# Fitting an antibody to a charged helix and its neighboring loops

How does a protein grip a surface crowded with charged and polar side chains? Those groups are comfortable in water, so a binder that covers them has to offer something in exchange. That is the problem posed by a site made of helices, strands and loops on an uncharacterized protein from the glnII region of Streptomyces viridochromogenes.

What follows is a ranked series of variants of an antibody Fv against this site. Every structure and binding outcome is a computer prediction, and none comes from an experiment.

The target sequence: MEIWINPACSKCRSAVQLLDAEGADYTVRRYLEDVPSEDEIRQVLDRLGLEPWDITRTQEAEAKELGVKEWARDASARDQWIKALAEHPKLIQRPIITADDGTAVVGRTDEAVRDALSR

The starting antibody: VH: QVQLVESGGGVVRPGRSLRLSCAASGFTFDKFSMNWVRQAPGKGLEWVAYIMTVHNFKYYRDSVKGRFTISRDDSKNTLYLQMNSLRTEDTAVYYCARLTFGAGDDYFDSKDNAVWGLGTTVTVSS VL: DIVMTQSPLSLSVTPGEPASISCRSSQSLSVFGDNTYLDWYLQKPGHSPQLLIYLVSNRASGVPDRFSGSGSGTEYTLKISRVEAEDVGVYYCMQDEELPATFGQGTKLEIK

The two are predicted to dock like this:
Amino acid sequence: MEIWINPACSKCRSAVQLLDAEGADYTVRRYLEDVPSEDEIRQVLDRLGLEPWDITRTQEAEAKELGVKEWARDASARDQWIKALAEHPKLIQRPIITADDGTAVVGRTDEAVRDALSR
Amino acid sequence: QVQLVESGGGVVRPGRSLRLSCAASGFTFDKFSMNWVRQAPGKGLEWVAYIMTVHNFKYYRDSVKGRFTISRDDSKNTLYLQMNSLRTEDTAVYYCARLTFGAGDDYFDSKDNAVWGLGTTVTVSS
Amino acid sequence: DIVMTQSPLSLSVTPGEPASISCRSSQSLSVFGDNTYLDWYLQKPGHSPQLLIYLVSNRASGVPDRFSGSGSGTEYTLKISRVEAEDVGVYYCMQDEELPATFGQGTKLEIK
Repeated sequence: MEIWINPACSKCRSAVQLLDAEGADYTVRRYLEDVPSEDEIRQVLDRLGLEPWDITRTQEAEAKELGVKEWARDASARDQWIKALAEHPKLIQRPIITADDGTAVVGRTDEAVRDALSR
Repeated sequence: QVQLVESGGGVVRPGRSLRLSCAASGFTFDKFSMNWVRQAPGKGLEWVAYIMTVHNFKYYRDSVKGRFTISRDDSKNTLYLQMNSLRTEDTAVYYCARLTFGAGDDYFDSKDNAVWGLGTTVTVSS
Repeated sequence: DIVMTQSPLSLSVTPGEPASISCRSSQSLSVFGDNTYLDWYLQKPGHSPQLLIYLVSNRASGVPDRFSGSGSGTEYTLKISRVEAEDVGVYYCMQDEELPATFGQGTKLEIK
């Protein structure tokens, strides 16, 4: 199990505390310091079963500067979104938990984190 | 019951150091993240530092980064704040606090949701 | 950093009358479907702060039901339906959605 975190985020702190309380064996990736490549982002999107616009924090200043809300949300723009997430990792929604079975969730609730544990 | 007791405050000149301690009891200390919060005389509350239960993650307000170090000893149920290069603007009552969200369903399983110590006074003056 | 702005900064209330304190954040604290880490504290004279309300609207253990919290986005409110003498002190809102955790300036509540 791996968790992608920004420790300043309350949801990330809550997810780690829940994993620790449950005695989970997991590794931490501080994705703002150890930035994921485009290929890693593609892989995690496949594990999530989501598209890049589903995990983009559009409220961030960098998203507004890029104008991501005006981008197409289909195959024609998919690589554009993925490149933006790799170049601007603050845009990545967090935490992302990759479960032991190789699937992933966005762990923003206790229910989502517990679901990842059950996998 | 659930209790936090700070110690180590005092009067020092600018540029000196102090180490604050916070003794915790009545709860499973190693399952909770801990904070220091301060209050200058006649002023409001100001968050200072945070330490996570594991992974040794620490976070500081900008005005104390590089000068203050938060740490914990879970075997002794004790939280620490090492304060170096003290300035007059660091003069405050310092509270040890368990502020937010506990692990899992245990968020509300403690007898109190948030716990503050009584505070210890730090005075930095010439 | 998220700035928390309280209004009013002081209140003088007749016992039995309602009181309302607002707190505004410099950026939205709420996302649909997520918990919002916005708490209210009371610091009684000579005491440490005590939790009143957590996650916008939940009363902490032992807090009377005359206290209620509400809000979303950037606007949050603490209401006291009937002020009692024991409610005297300074009220703080706090966000812990993103570090550094930040407090409002405080609202001093006094009895007329």

Antibody residues carry HC for the heavy chain or LC for the light chain, and residues without either belong to the target. Numbering is sequential along each chain. Each variant is built on the running best, initially the starting antibody, and its mutations carry forward only if it takes that place.

## The heavy chain along the helix and strands

What does HC K31Y+A103N+D105Q with LC D96T do? HC K31 grazes target Q17 and A21, HC A103 rests on Q17, and HC D105 and LC D96 form salt bridges with R114 and R13, respectively. The variant is predicted to diminish binding. HC Y31 lies against A21 and HC N103 hydrogen-bonds to D110, but both salt bridges disappear. With four mutations at once, the cost cannot be pinned on those bridges or on any single change.

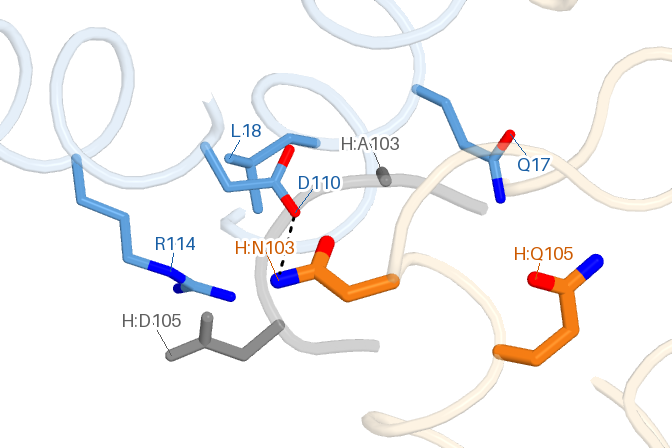
HC A103N+D105Q near target Q17, L18, D110 and R114, with the old binder laid onto the new pose, old side chains in gray, new ones in orange and target residues in blue. Here and below, any dashes link polar atoms that lie close in one sampled model; a bond that most other predictions lack is treated as absent in the text.

How does HC F57M+F101N fare? The HC F57 ring sits against target P7 and R30, while HC F101 only brushes Q17. Replacing both rings is predicted to diminish binding. HC M57 touches I5, V28 and R30 but leaves P7, and HC N101 hydrogen-bonds to R13. Proline offers a good nonpolar surface, so losing it may matter, though the second mutation could also be responsible.

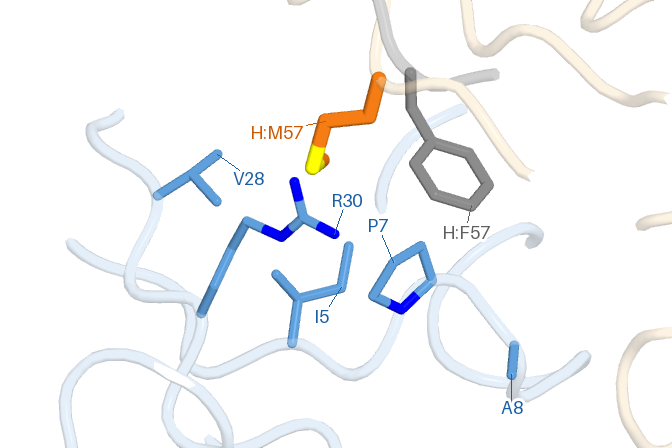
HC F57M among target I5, P7, A8, V28 and R30.

Does HC D106N matter? This CDR-H3 aspartate has no lasting contact with the target. Predicted binding stays about the same. The asparagine just reaches Q17, which suggests that the charge here contributes little.

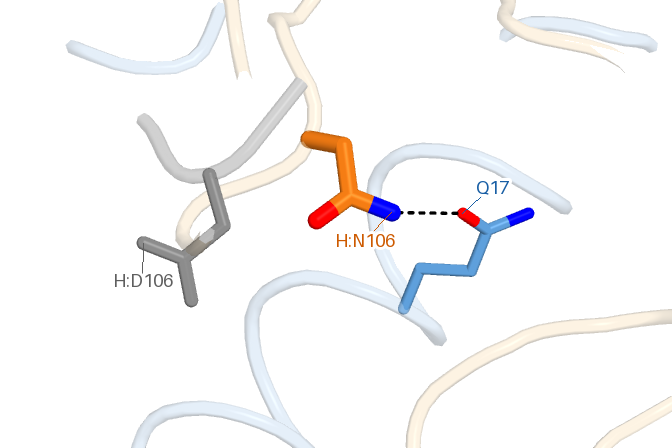
HC D106N beside target Q17, with the old binder laid onto the new pose.

What about HC S33N+F57L+D105Q with LC D96W? HC S33 skims target Q17, HC F57 covers P7 and R30, and the two aspartates pair with R114 and R13. Together the mutations leave predicted binding essentially unchanged. HC N33 grazes R13, HC L57 keeps both of the ring's partners, and HC Q105 loses steady contact. LC W96 lies against R13 and retains a backbone hydrogen bond to it. Both salt bridges seem dispensable, at least in this combination.

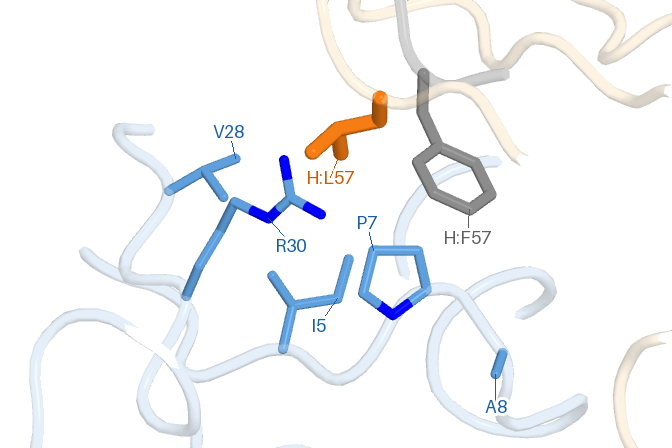
HC F57L among target I5, P7, A8, V28 and R30.

## Around K11, S14 and R108

What happens with HC F32V and LC N35Y? HC F32 lightly touches target Q17, and LC N35 makes a backbone hydrogen bond to K11. This pair is predicted to diminish binding. LC Y35 keeps that bond, while HC V32 has no steady partner. Such small differences in contact do not explain the result.

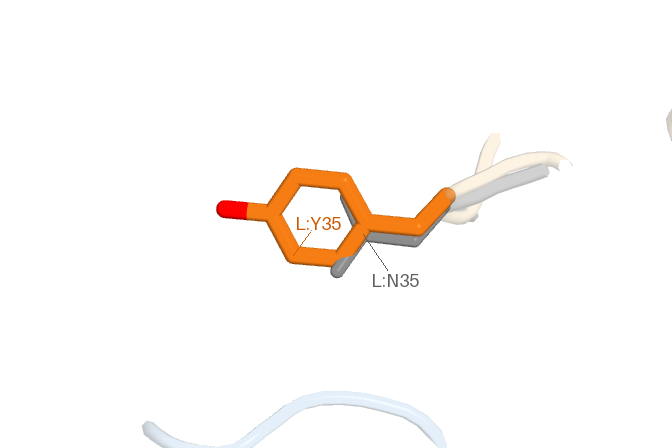
LC N35Y, with no target residue close enough to draw.

How does the site respond to the extra bulk of HC V54W+G104L? HC V54 rests on target D20, and HC G104 grazes L18 and D110. Binding is predicted to hold level. The pose shifts, with HC W54 contacting I5, V16 and V28 and hydrogen-bonding to D20, and HC L104 settling among K11, S14, R108, T109 and D110. The rearrangement may cost as much as the added packing supplies.

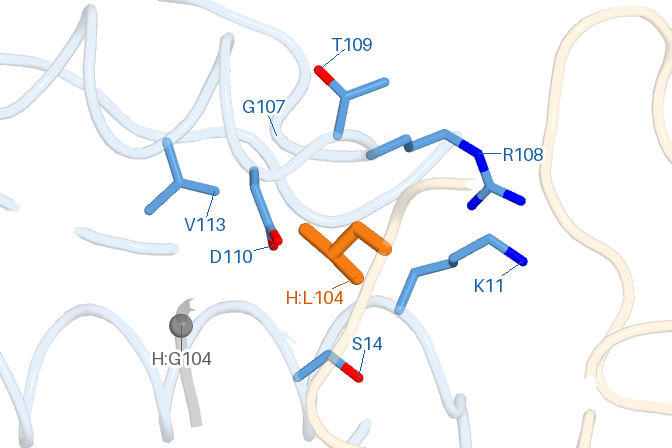
HC G104L among target K11, S14, R108, T109 and D110, with the old binder laid onto the new pose.

What comes of LC G33P+D34G in CDR-L1? LC G33 brushes target T109, while LC D34 lies against K11 and R108 and forms a salt bridge with the latter. The change is predicted to boost binding, and this variant becomes the running best. The salt bridge is gone, but LC P33 nestles against R108, and both it and LC V31 gain backbone hydrogen bonds to that arginine. Proline restricts a backbone and glycine permits unusual turns, so a better-fitting loop shape is a plausible reason, although neither mutation is tested alone.

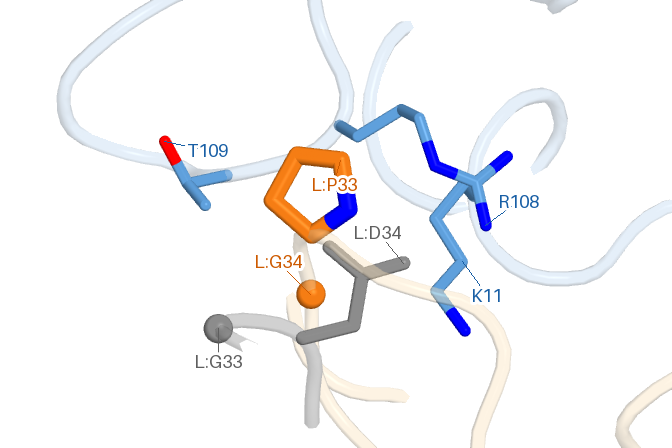
LC G33P+D34G beside target K11, R108 and T109.

Where does HC T53S+F101D+G102Y with LC F32N lead? HC T53 hydrogen-bonds to target D20, HC F101 leans on Q17, and HC G102 and LC F32 make backbone hydrogen bonds to S14 and Q93. Little changes in predicted binding. HC D101 hydrogen-bonds to Q17, while the other three positions keep only glancing contacts. The lost bonds may be worth little, since water can satisfy the same groups.

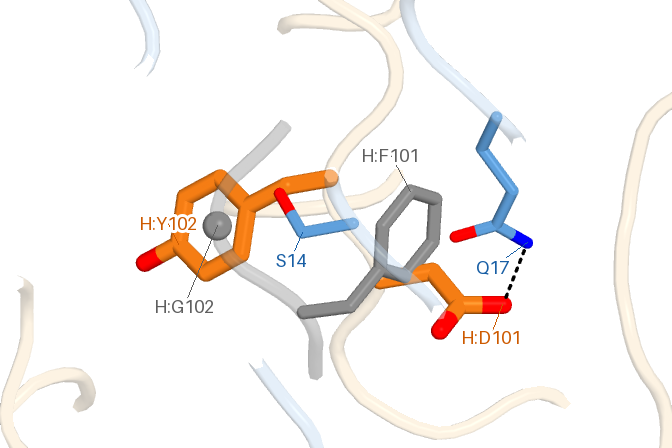
HC F101D+G102Y beside target S14 and Q17.

## The loop around A8 and nearby arginines

What is the effect of HC A103G with LC G34E+E98L+L99Q? HC A103 contacts target S14, LC G34 skims K11, R108 and T109, LC E98 forms salt bridges with R57 and R94, and LC L99 rests on A8 and R13. The combination is predicted to diminish binding sharply. HC G103 bonds through the backbone to D110, LC E34 pairs with R108, and LC Q99 preserves the leucine's contacts. LC L98, however, gives up both arginines for A8. Leaving them without an acidic partner is a likely cost, though the other mutations may contribute.

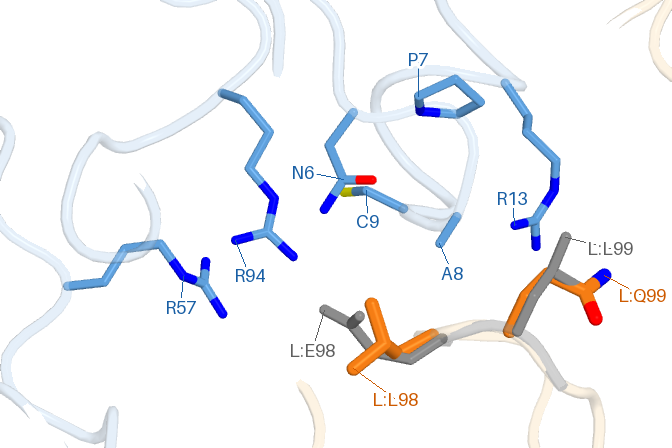
LC E98L+L99Q near target A8, R13, R57 and R94.

How about HC F57W with LC P33G+Y37D+L99M? HC F57 now touches target I5, P7 and R30. LC P33 sits against R108, LC Y37 against S10 and K11, and LC L99 against A8 and R13. The prediction is for much the same binding. HC W57 still covers I5 and P7, LC D37 hydrogen-bonds to S10 and pairs with K11, and LC M99 stands in for leucine. LC G33 retains the backbone bond to R108, suggesting that proline itself is not essential.

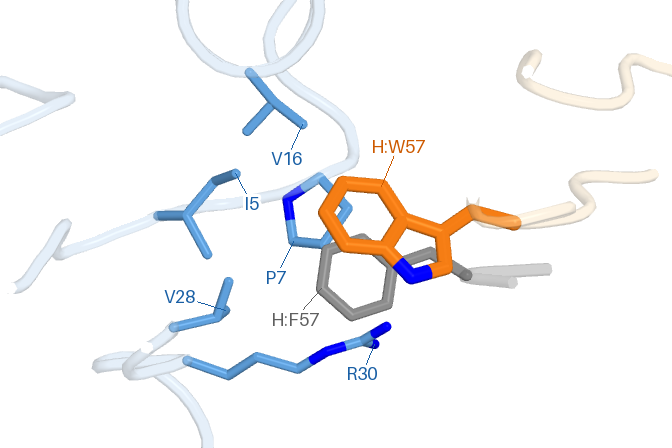
HC F57W among target I5, P7, V16, V28 and R30.

What follows from HC F32T+G102Q with LC P33Q+E98F? HC F32 grazes target Q17, HC G102 and LC P33 make backbone bonds to S14 and R108, and LC E98 bridges R57 and R94. These mutations are predicted to diminish binding greatly. HC T32 has no steady contact, HC Q102 keeps its bond, and LC Q33 leaves R108 for T109. LC F98 lies against N6, A8 and C9. Both steep drops replace this glutamate with a nonpolar residue, which points toward the unpaired arginines without isolating them as the cause.

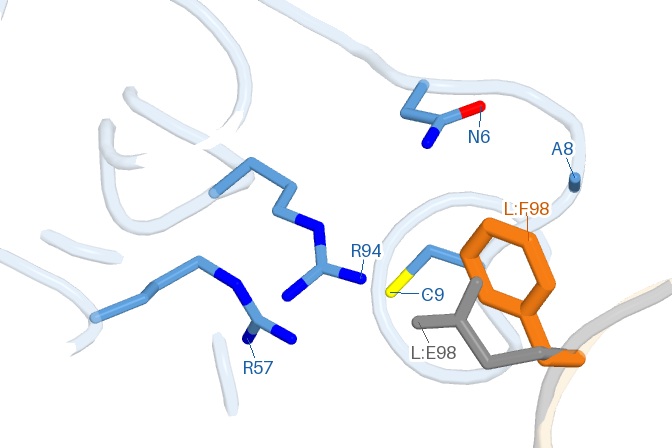
LC E98F near target N6, A8, C9, R57 and R94.

Does HC Y59F with LC D96Q make a difference? HC Y59 rests on target A8, and LC D96 holds R13 through a salt bridge and a backbone hydrogen bond. Predicted binding hardly moves. HC F59 loses steady contact, and LC Q96 keeps only the backbone bond. Once again, R13 does not appear to need an acid at this position.

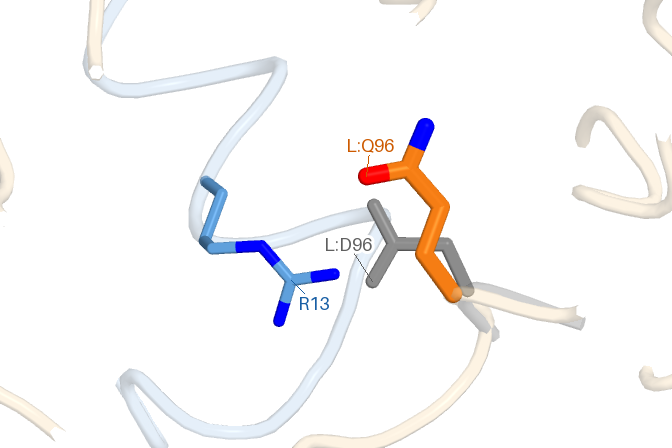
LC D96Q beside target R13.

## CDR-L1, CDR-H3 and the surface they face

What does LC V31E do on its own? The valine's one steady contact is a backbone hydrogen bond to target R108. Glutamate is predicted to boost binding, and it joins the running best. It keeps that bond, lies along R108, hydrogen-bonds to Q93 and forms salt bridges with R57 and R94, while LC E98 lets go of R94. The gain probably comes from placing a negative charge beside two arginines, where valine has nothing polar to offer.

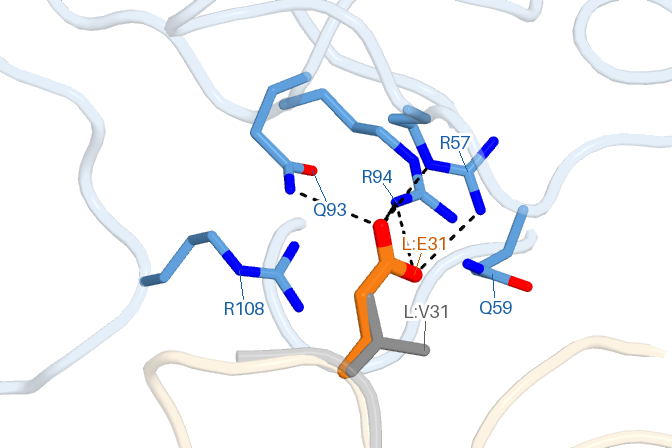
LC V31E among target R57, Q59, Q93, R94 and R108.

How does HC F32Y+A103K compare? HC F32 skims target Q17, and HC A103 sits against it. Binding is predicted to stay roughly where it is. HC Y32 still skims Q17, and HC K103 only grazes D110, forming no salt bridge. The flexible lysine may simply remain in water.

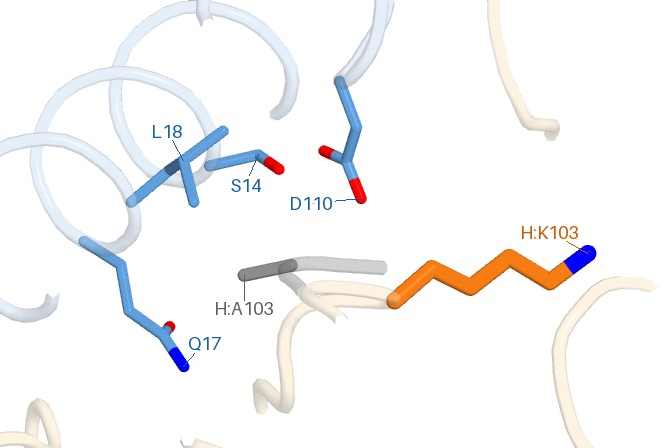
HC A103K near target S14, Q17, L18 and D110.

What if LC E31D shortens the acid? LC E31 engages target R57, R94, Q93 and R108. The shorter side chain gives similar predicted binding, so glutamate stays. LC D31 loses Q93 but keeps both salt bridges, adding another with R108 and a backbone bond to K11. Charge seems to count for more here than exact length.

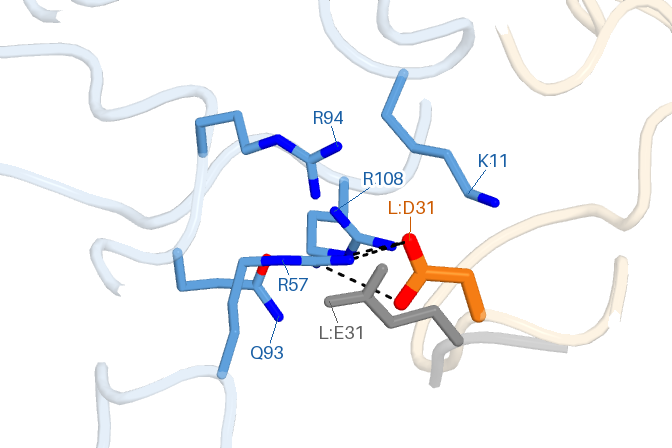
LC E31D among target K11, R57, Q93, R94 and R108.

And HC T53S with LC N35P? HC T53 now only brushes target D20, and LC N35 has its backbone bond to K11. No real change in binding is predicted. HC S53 grazes Q17, and LC P35 preserves the bond. Asparagine, tyrosine and proline all make it, so that contact appears indifferent to the side chain.

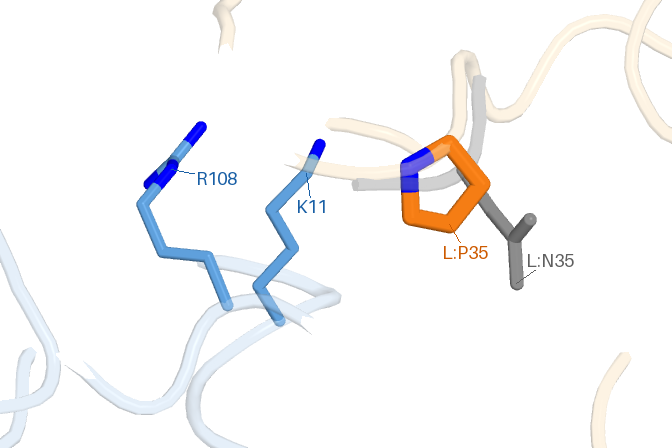
LC N35P beside target K11 and R108.

## The heavy-chain loops near Q17

What results from HC D106N+D109E? Neither aspartate has a steady partner on the target. Predicted binding is about equal to that of the running best. Neither replacement finds a partner either, consistent with both positions lying outside the interface.

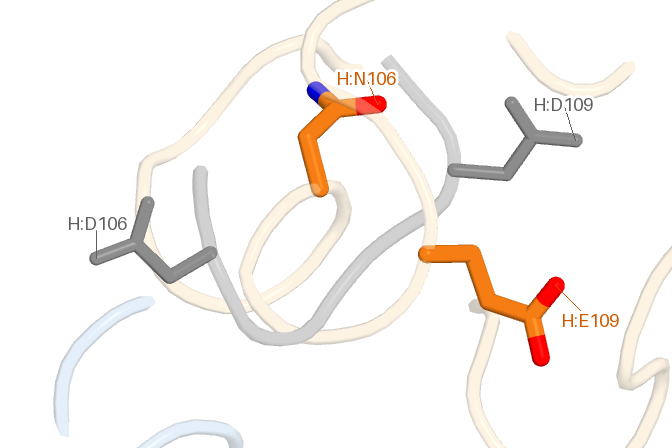
HC D106N+D109E, with the old binder laid onto the new pose and no target residue close enough to draw.

How does HC D30S+T53S+H55L+Y107F turn out? HC D30 has no lasting contact, HC T53 skims target D20, HC H55 rests on V28, and HC Y107 touches A21. The set is predicted to boost binding and becomes the running best. HC S30 remains out of contact, HC S53 hydrogen-bonds to Q17, and HC L55 spans V16 and V28. HC F107 lies across Q17, L18 and A21, with a backbone bond to S14. Less polar side chains may cover these nonpolar patches better, but no single mutation can take the credit.

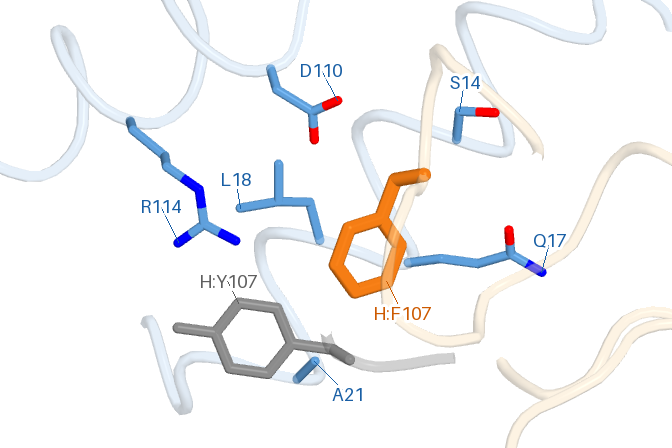
HC Y107F near target S14, Q17, L18 and A21, with the old binder laid onto the new pose.

## The whole interface

The best design overall carries HC D30S+T53S+H55L+Y107F and LC V31E+G33P+D34G. Together they are predicted to boost binding greatly over the start, and the interface is modelled with confidence.

Its sequence: VH: QVQLVESGGGVVRPGRSLRLSCAASGFTFSKFSMNWVRQAPGKGLEWVAYIMSVLNFKYYRDSVKGRFTISRDDSKNTLYLQMNSLRTEDTAVYYCARLTFGAGDDFFDSKDNAVWGLGTTVTVSS VL: DIVMTQSPLSLSVTPGEPASISCRSSQSLSEFPGNTYLDWYLQKPGHSPQLLIYLVSNRASGVPDRFSGSGSGTEYTLKISRVEAEDVGVYYCMQDEELPATFGQGTKLEIK

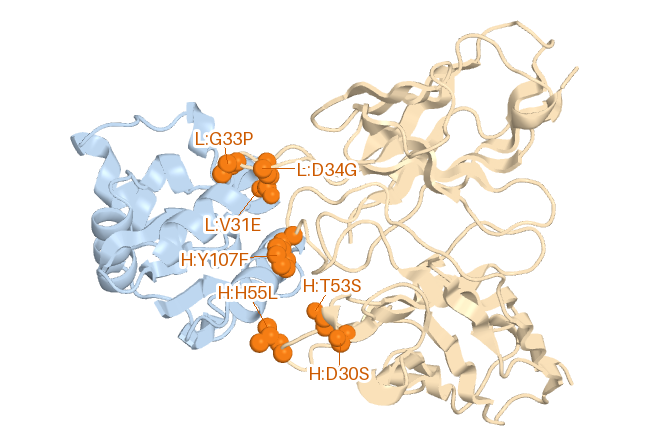
The whole final complex, with the target in pale blue, the binder in pale orange and side chains that differ from the start as orange spheres.

The predictions most clearly favor an acid facing target R57 and R94. Glutamate or aspartate serves at LC 31, and nonpolar replacements for LC E98 are best avoided, at least when no other acid covers those arginines. At R108 they favor a CDR-L1 shape that allows backbone hydrogen bonds from LC 31 and LC 33, as seen with glycine at LC 34. Nearby, the model has LC E97 pairing with K11, a contact no variant tests, and LC L99 holding A8 and R13, where methionine also seems to fit.

On the heavy chain, the favored design puts nonpolar side chains on the helix and adjacent strand: HC L55 on V16 and V28, and HC F107 on L18 and A21. HC M52 and HC F108 add packing but are never varied, and small polar side chains at HC 33 and HC 53 hydrogen-bond to Q17. HC 57 appears to accept phenylalanine, leucine or tryptophan, all of which stay on P7. The predictions give little reason to adjust charges that have no partner, or to add bulk merely to touch more of the target.